# Substitutions in a nanobody against a Brevibacillus HPr family phosphocarrier protein

Target, the HPr family phosphocarrier protein: MRMKKRLSITLRRALEPERMRNIVAKANQFDSYILIEHQNVQINAKSRLSTFGFFGAKQGETIVISAAGADAEEALEDLRSFLASE

Starting nanobody, numbered sequentially along the chain: QVQLVESGGGPVEAGGSLRLSCAASGRTSGILTMAWFRQAPGKEREFLSVLLWKYGEASIADSVKGRFTMSRDPAKITVYLQMNGLKPEDTAVYYCAALKRGFADADQLRRNVDDWGQGTQVTVSS

Co-folded model of the target and the binder:
């Protein structure tokens, strides 16, 4: 059984709609189940609708990304790298 | 509290179009999203669309994608639902909703609504 992997990220800038759309696109490249959590709201990183509920994540706030599946480590690294590249 | 007033409902023939409006007033600061739902007799309230207030970007439920669109007028603090190609199955009370907090899916969106409008009746005749 694959372990669930988690990491925390402090945002360097707000998660605006374009960034959230890119996160959804990147998450959908992986088979793992991927969740993003902020302030007790947990969303499916592969769902566009869920990103509309996540809009409040601002610069300096922390989000948690978790993934479970065979490619979970690769998925988390790709998402971390994307969020850090700004 | 936000006061929401829907308008633009009424009778319409199948194949026709209607544009619903929902004007927001009161304590509108802090609204993150606005949404449209509908409820047919004997059924649960159904999610139709949600709009990010700051950006004007909208997401439409698959069941009505291609026929319904959502938009806003920030000067009037108003959202719209444009409904084309109406069918008798679209007969329902249509509700506007405002949210000041997040959600994970359509069910949580519905449960997390801070303020609902009174609703406007749409009746599509065959």
């Amino acid at each position: 059984m694959r372990m669930k992997k988690r990491l925390s990220i402090t945002l360097r800038r707000a998660l605006e709609p374009e960034r959230m759309r890119n996160i959804v696109a990147k998450a959908n490249q992986f088979d793992s189940y991927i969740l993003i959590e902020h302030q007790n709201v947990q969303i499916n990183a592969k769902s566009r609708l869920s990103t509309f509920g996540f809009f409040g994540a601002k610069q300096g706030e922390t989000i948690v990304i978790s993934a479970a599946g065979a490619d979970a480590e690769e998925a988390l690294e790709d998402l971390r790298s994307f969020l850090a590249s700004e | 509290q936000v006061q929401l007033v829907e308008s633009g409902g009424g009778p319409v023939e199948a194949g026709g179009s209607l544009r619903l409006s929902c004007a927001a007033s009161g304590r509108t600061s802090g609204i993150l999203t606005m949404a449209w739902f509908r409820q047919a007799p004997g059924k649960e309230r159904e999610f139709l669309s949600v709009l990010l207030w700051k950006y004007g970007e909208a997401s439409i439920a698959d069941s009505v994608k291609g026929r319904f669109t959502m938009s806003r007028d920030p000067a009037k603090i108003t959202v719209y639902l444009q409904m084309n190609g109406l069918k008798p199955e679209d007969t329902a009370v249509y509700y506007c909703a405002a949210l000041k907090r997040g959600f994970a899916d359509a069910d949580q969106l519905r449960r997390n609504v801070d303020d609902w409008g009174q609703g406007t009746q749409v009746t599509v005749s065959s």

All structures and binding effects described here are computed, and none has been tested experimentally.

## A104I

What does a larger side chain do at position 104 of the binder's CDR3?

Prediction: A104I is neutral, so A104 stays. Isoleucine keeps the backbone hydrogen bond to target S50 and adds packing against target I43 and N44. However, binder F103 loses its backbone hydrogen bond to target G53, which may offset the gain.

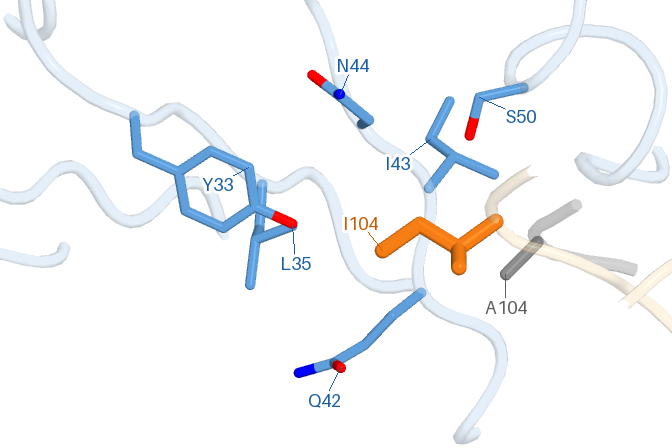
A104I (old side chain gray, new orange) with target I43, N44 and S50 (blue). Each close-up shows one of several predicted models, with close polar atoms joined by dashes; the description keeps to bonds found in a majority of the models.

## G102A

How does a methyl group fare at nearby position 102?

Prediction: G102A ranks far worse. Glycine only grazes target G53, and the alanine variant yields no reliable bound structure. The loop may need glycine's small size or backbone freedom.

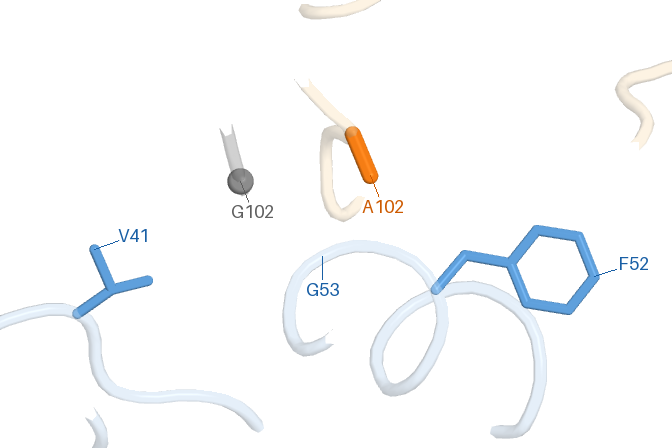
G102A with target V41, F52 and G53.

## L52F

Does an aromatic ring suit position 52 in CDR2?

Prediction: L52F is expected to reduce affinity. Leucine lies against target P17, F52 and F55. With phenylalanine, the complex cannot be modeled confidently, leaving the cause unclear.

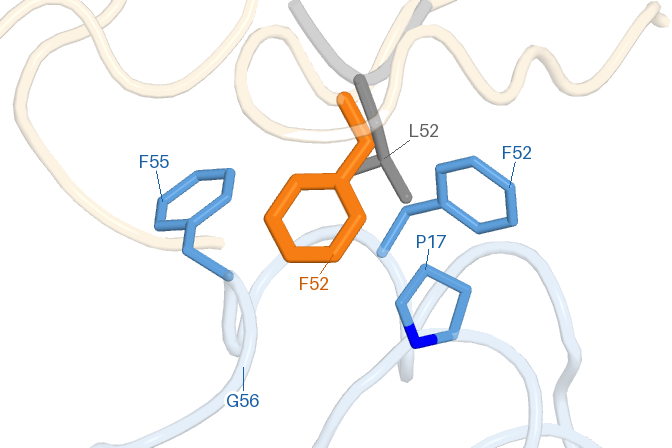
L52F with target P17, F52 and F55.

## V50E

What happens when CDR2 position 50 carries a charge?

Prediction: V50E is strongly deleterious. Valine rests on target F52, while the glutamate variant has no dependable placement on the target. Burying a carboxylate against a nonpolar ring is probably costly.

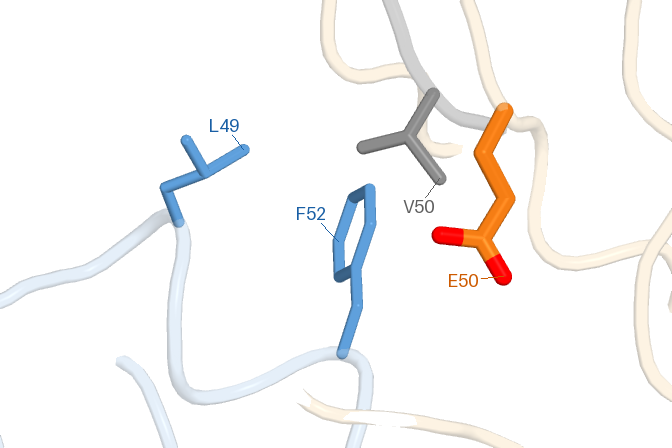
V50E with target L49 and F52.

## L52W and S59F

What do two aromatic substitutions in CDR2 do together?

Prediction: The pair is expected to enhance affinity greatly and becomes the working design. Binder W52 keeps leucine's contacts with target P17, F52 and F55, and adds M20 and G56. Where serine met only target F52, binder F59 also covers R48 and L49. Binder E57 gains contact with target P17 too. Broader burial of nonpolar surface is a likely explanation, though this variant cannot divide the credit between the substitutions.

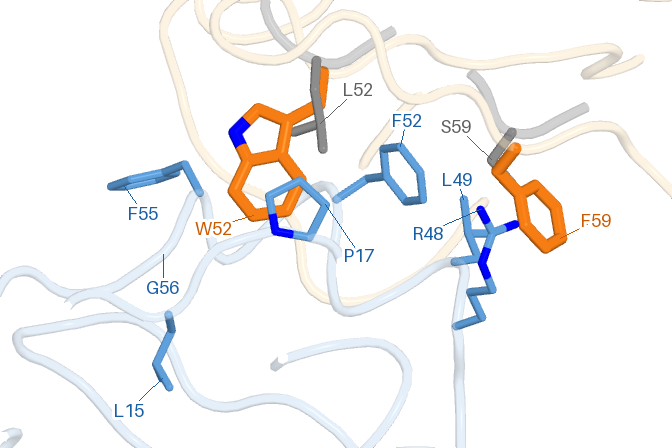
L52W and S59F with target P17, R48, L49, F52, F55 and G56.

## V50I

How does one extra carbon play out at position 50?

Prediction: V50I ranks better and joins the working design. Both side chains contact only target F52, so isoleucine presumably fills the same space more snugly while keeping valine's branching near the backbone.

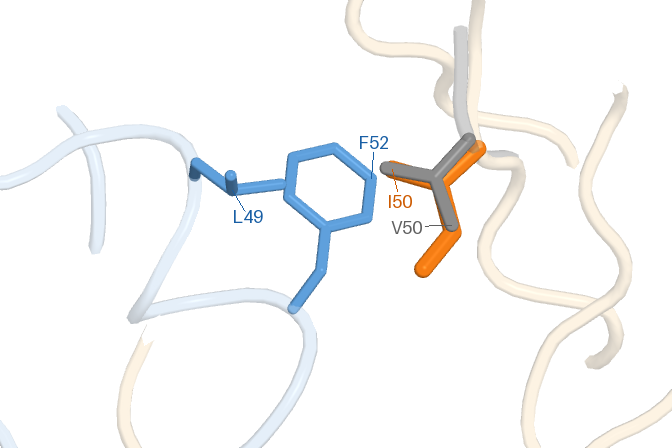
V50I with target L49 and F52.

## Y55F

Does the hydroxyl of binder Y55 in CDR2 matter?

Prediction: Y55F leaves the ranking essentially unchanged, and tyrosine stays. Either ring lies against target E16 and P17, suggesting that the hydroxyl contributes little.

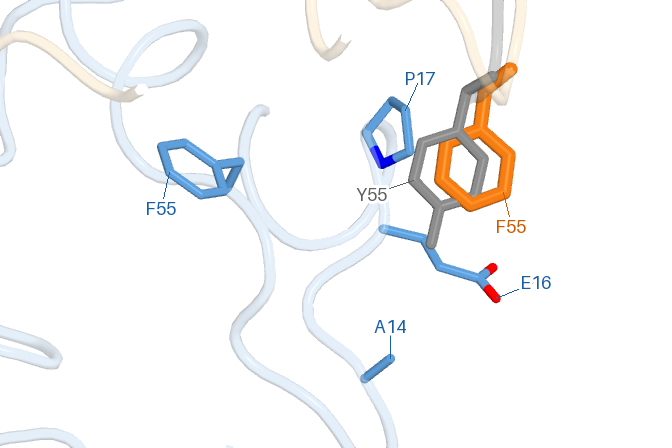
Y55F with target E16 and P17.

## I50L

How does leucine compare with its isomer at position 50?

Prediction: I50L is deleterious. Leucine keeps the contact with target F52 and reaches target L49, but binder F103 loses its own contact with L49. Moving the branch point may disturb neighboring packing.

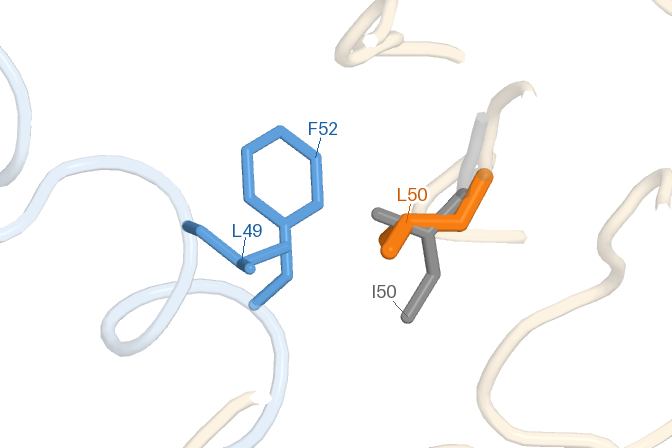
I50L with target L49 and F52.

## L109F

What does a ring do at the interface's edge in CDR3?

Prediction: L109F ranks worse. Leucine just brushes target L49, and phenylalanine makes no consistent target contact. So small a change in contacts does not explain the decline.

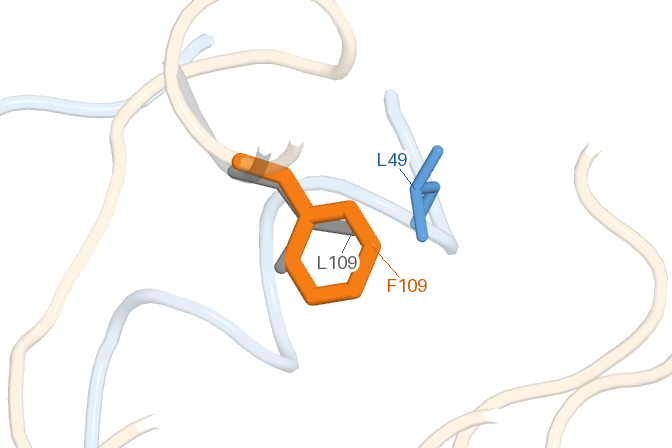
L109F with target L49.

## E57F

What follows from trading the charge at CDR2 position 57 for a ring?

Prediction: E57F is expected to reduce affinity sharply. Glutamate forms salt bridges with target R21 and R48 and lies against P17 and F52. Phenylalanine retains only P17, and binder Y55 loses contact with target E16. Leaving both arginines without their acidic partner is probably the main cost.

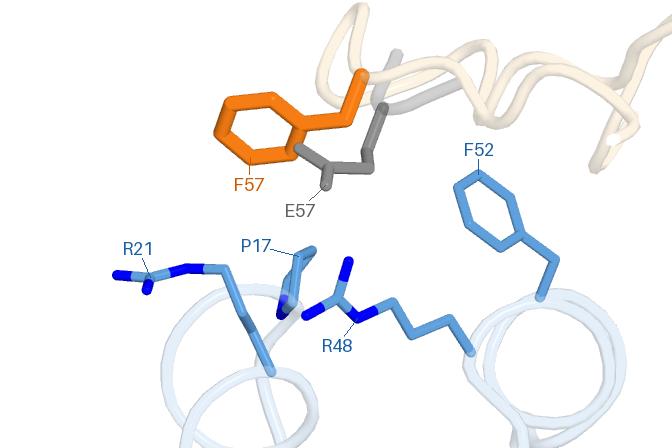
E57F with target P17, R21, R48 and F52.

## G102W

How does the largest side chain fare at position 102?

Prediction: G102W ranks far below the working design. Glycine lightly touches target V41 and G53, whereas tryptophan packs against V41 and F55. Since alanine also fared badly, the loop seems to need glycine itself more than extra contact.

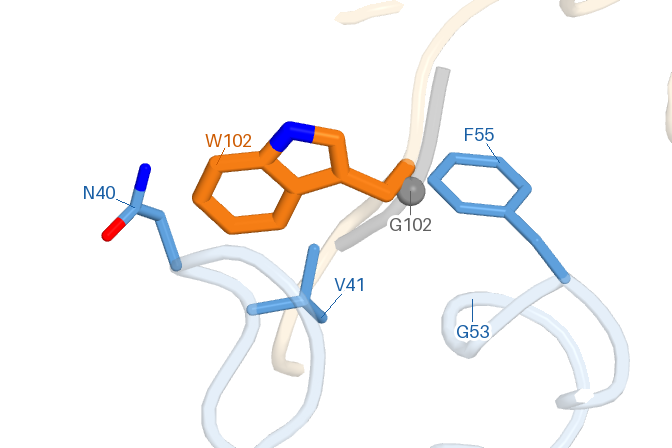
G102W with target V41, G53 and F55.

## L32Y

Does CDR1 position 32 distinguish leucine from tyrosine?

Prediction: L32Y is neutral, so leucine remains. Both side chains meet target F55, and the ring finds no additional partner.

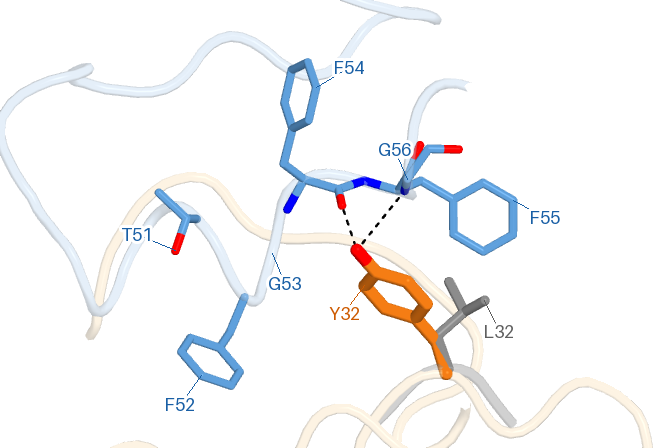
L32Y with target F55.

## K54M and F103L

What is the joint effect of methionine in CDR2 and leucine in CDR3?

Prediction: The combination is strongly deleterious. Neither lysine nor methionine at position 54 contacts the target consistently. Binder F103 lies against target L49, F52 and G53, with a backbone hydrogen bond to G53, while leucine only skims V41 and G53. This makes F103L the likelier cause, although neither substitution is tested alone.

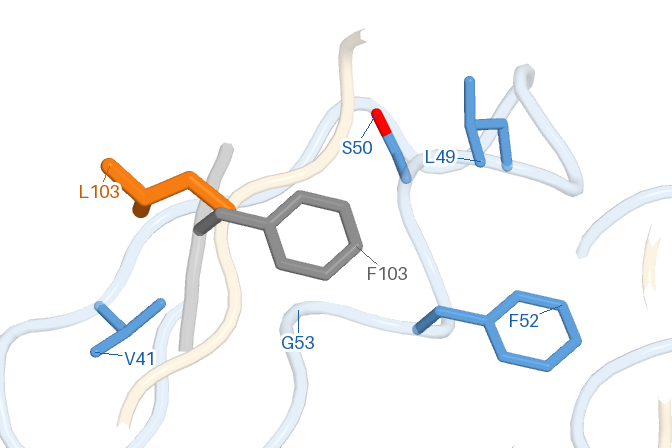
F103L with target L49, F52 and G53.

## E57W

How does tryptophan compare with glutamate at position 57?

Prediction: E57W ranks far worse. The indole lies against target P17 and R21, but both salt bridges and the contact with target F52 disappear. Packing against an arginine apparently cannot replace pairing with its charge.

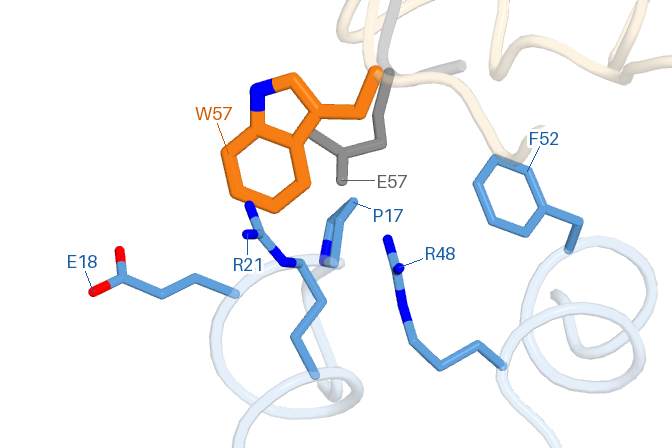
E57W with target P17, R21, R48 and F52.

## E57R

What does reversing this charge do?

Prediction: E57R is expected to reduce affinity. Arginine keeps only the contact with target P17 and loses both salt bridges. Binder K65 also ends up near target R48, a potentially repulsive pairing. The contacts do not explain why the penalty is milder than with either aromatic residue.

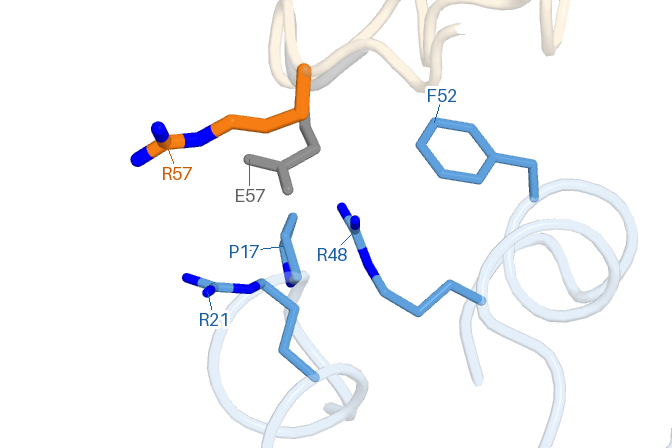
E57R with target P17, R21 and R48.

## W52F and F59G

How does the design respond to smaller residues at positions 52 and 59?

Prediction: The variant ranks far worse. Phenylalanine at binder position 52 keeps target F52 and F55 but gives up P17 and M20. Glycine at 59 loses target L49 and makes only marginal contact with R48 and F52. Both losses of packing may contribute.

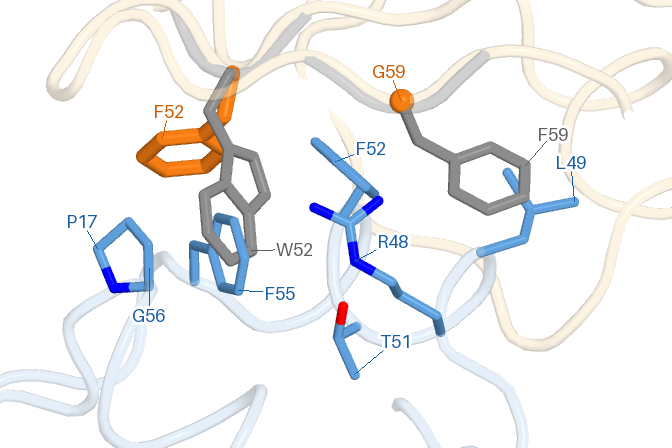
W52F and F59G with target P17, R48, L49, F52 and F55.

## F59S

What happens if position 59 alone returns to serine?

Prediction: F59S is deleterious. Serine still touches target F52, but the ring's contacts with target R48 and L49 are gone. Because binder W52 is unchanged, this variant shows that F59 makes its own contribution to predicted affinity.

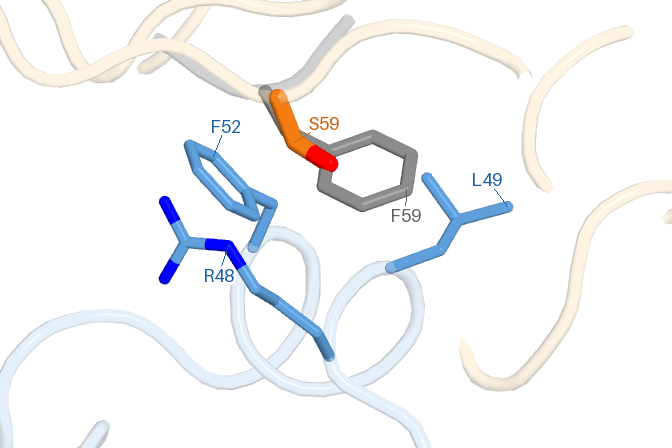
F59S with target R48, L49 and F52.

## A104F

How does an aromatic side chain fare at position 104?

Prediction: A104F is expected to enhance affinity and enters the working design. Phenylalanine preserves alanine's backbone hydrogen bond to target S50 and spreads across target L35, Q42, I43 and N44. As with isoleucine, binder F103 loses its hydrogen bond to target G53. The ring's further reach, to L35 and Q42, may be what outweighs that loss.

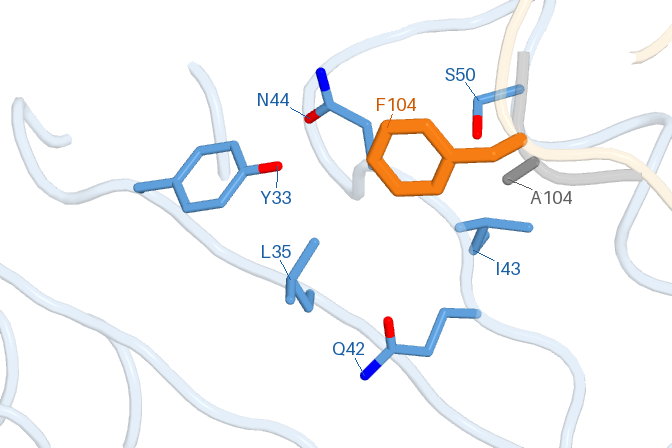
A104F with target L35, Q42, I43, N44 and S50.

## The resulting design

The best design carries V50I, L52W, S59F and A104F. It ranks far above the starting nanobody, and its interface is modeled with confidence.

Final sequence: QVQLVESGGGPVEAGGSLRLSCAASGRTSGILTMAWFRQAPGKEREFLSILWWKYGEAFIADSVKGRFTMSRDPAKITVYLQMNGLKPEDTAVYYCAALKRGFFDADQLRRNVDDWGQGTQVTVSS

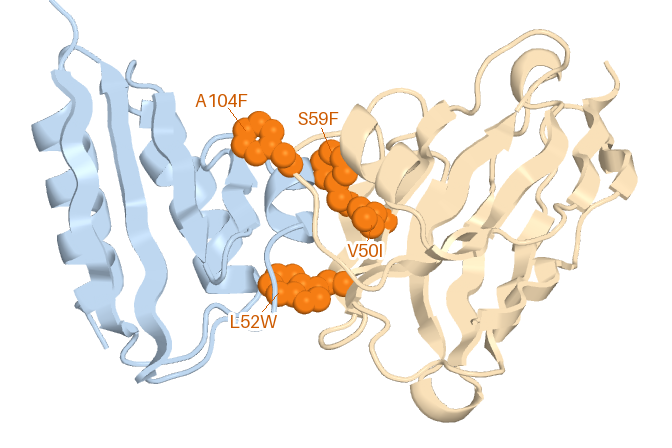
The final complex, with the target pale blue, the binder pale orange and side chains that differ from the start as orange spheres.

## What this target wants from a binder

The predictions favor close nonpolar packing around target F52, which binder I50, W52, F59 and F103 all contact. Tryptophan at 52 extends to target P17, M20 and F55, and phenylalanine at 59 covers target R48 and L49. Position 50 does best with isoleucine, and keeping F103 looks prudent. Phenylalanine at 104 adds contact with the target's strands at L35 and Q42 through N44.

Beside this packing, the models favor glutamate at binder position 57 to pair with target R21 and R48, and glycine at 102. Positions 32 and 55 tolerate the swaps tried.

The predictions argue against glutamate or leucine at 50, phenylalanine at 52 or 109, small residues at 59, an aromatic or positive residue at 57, and adding a side chain at 102.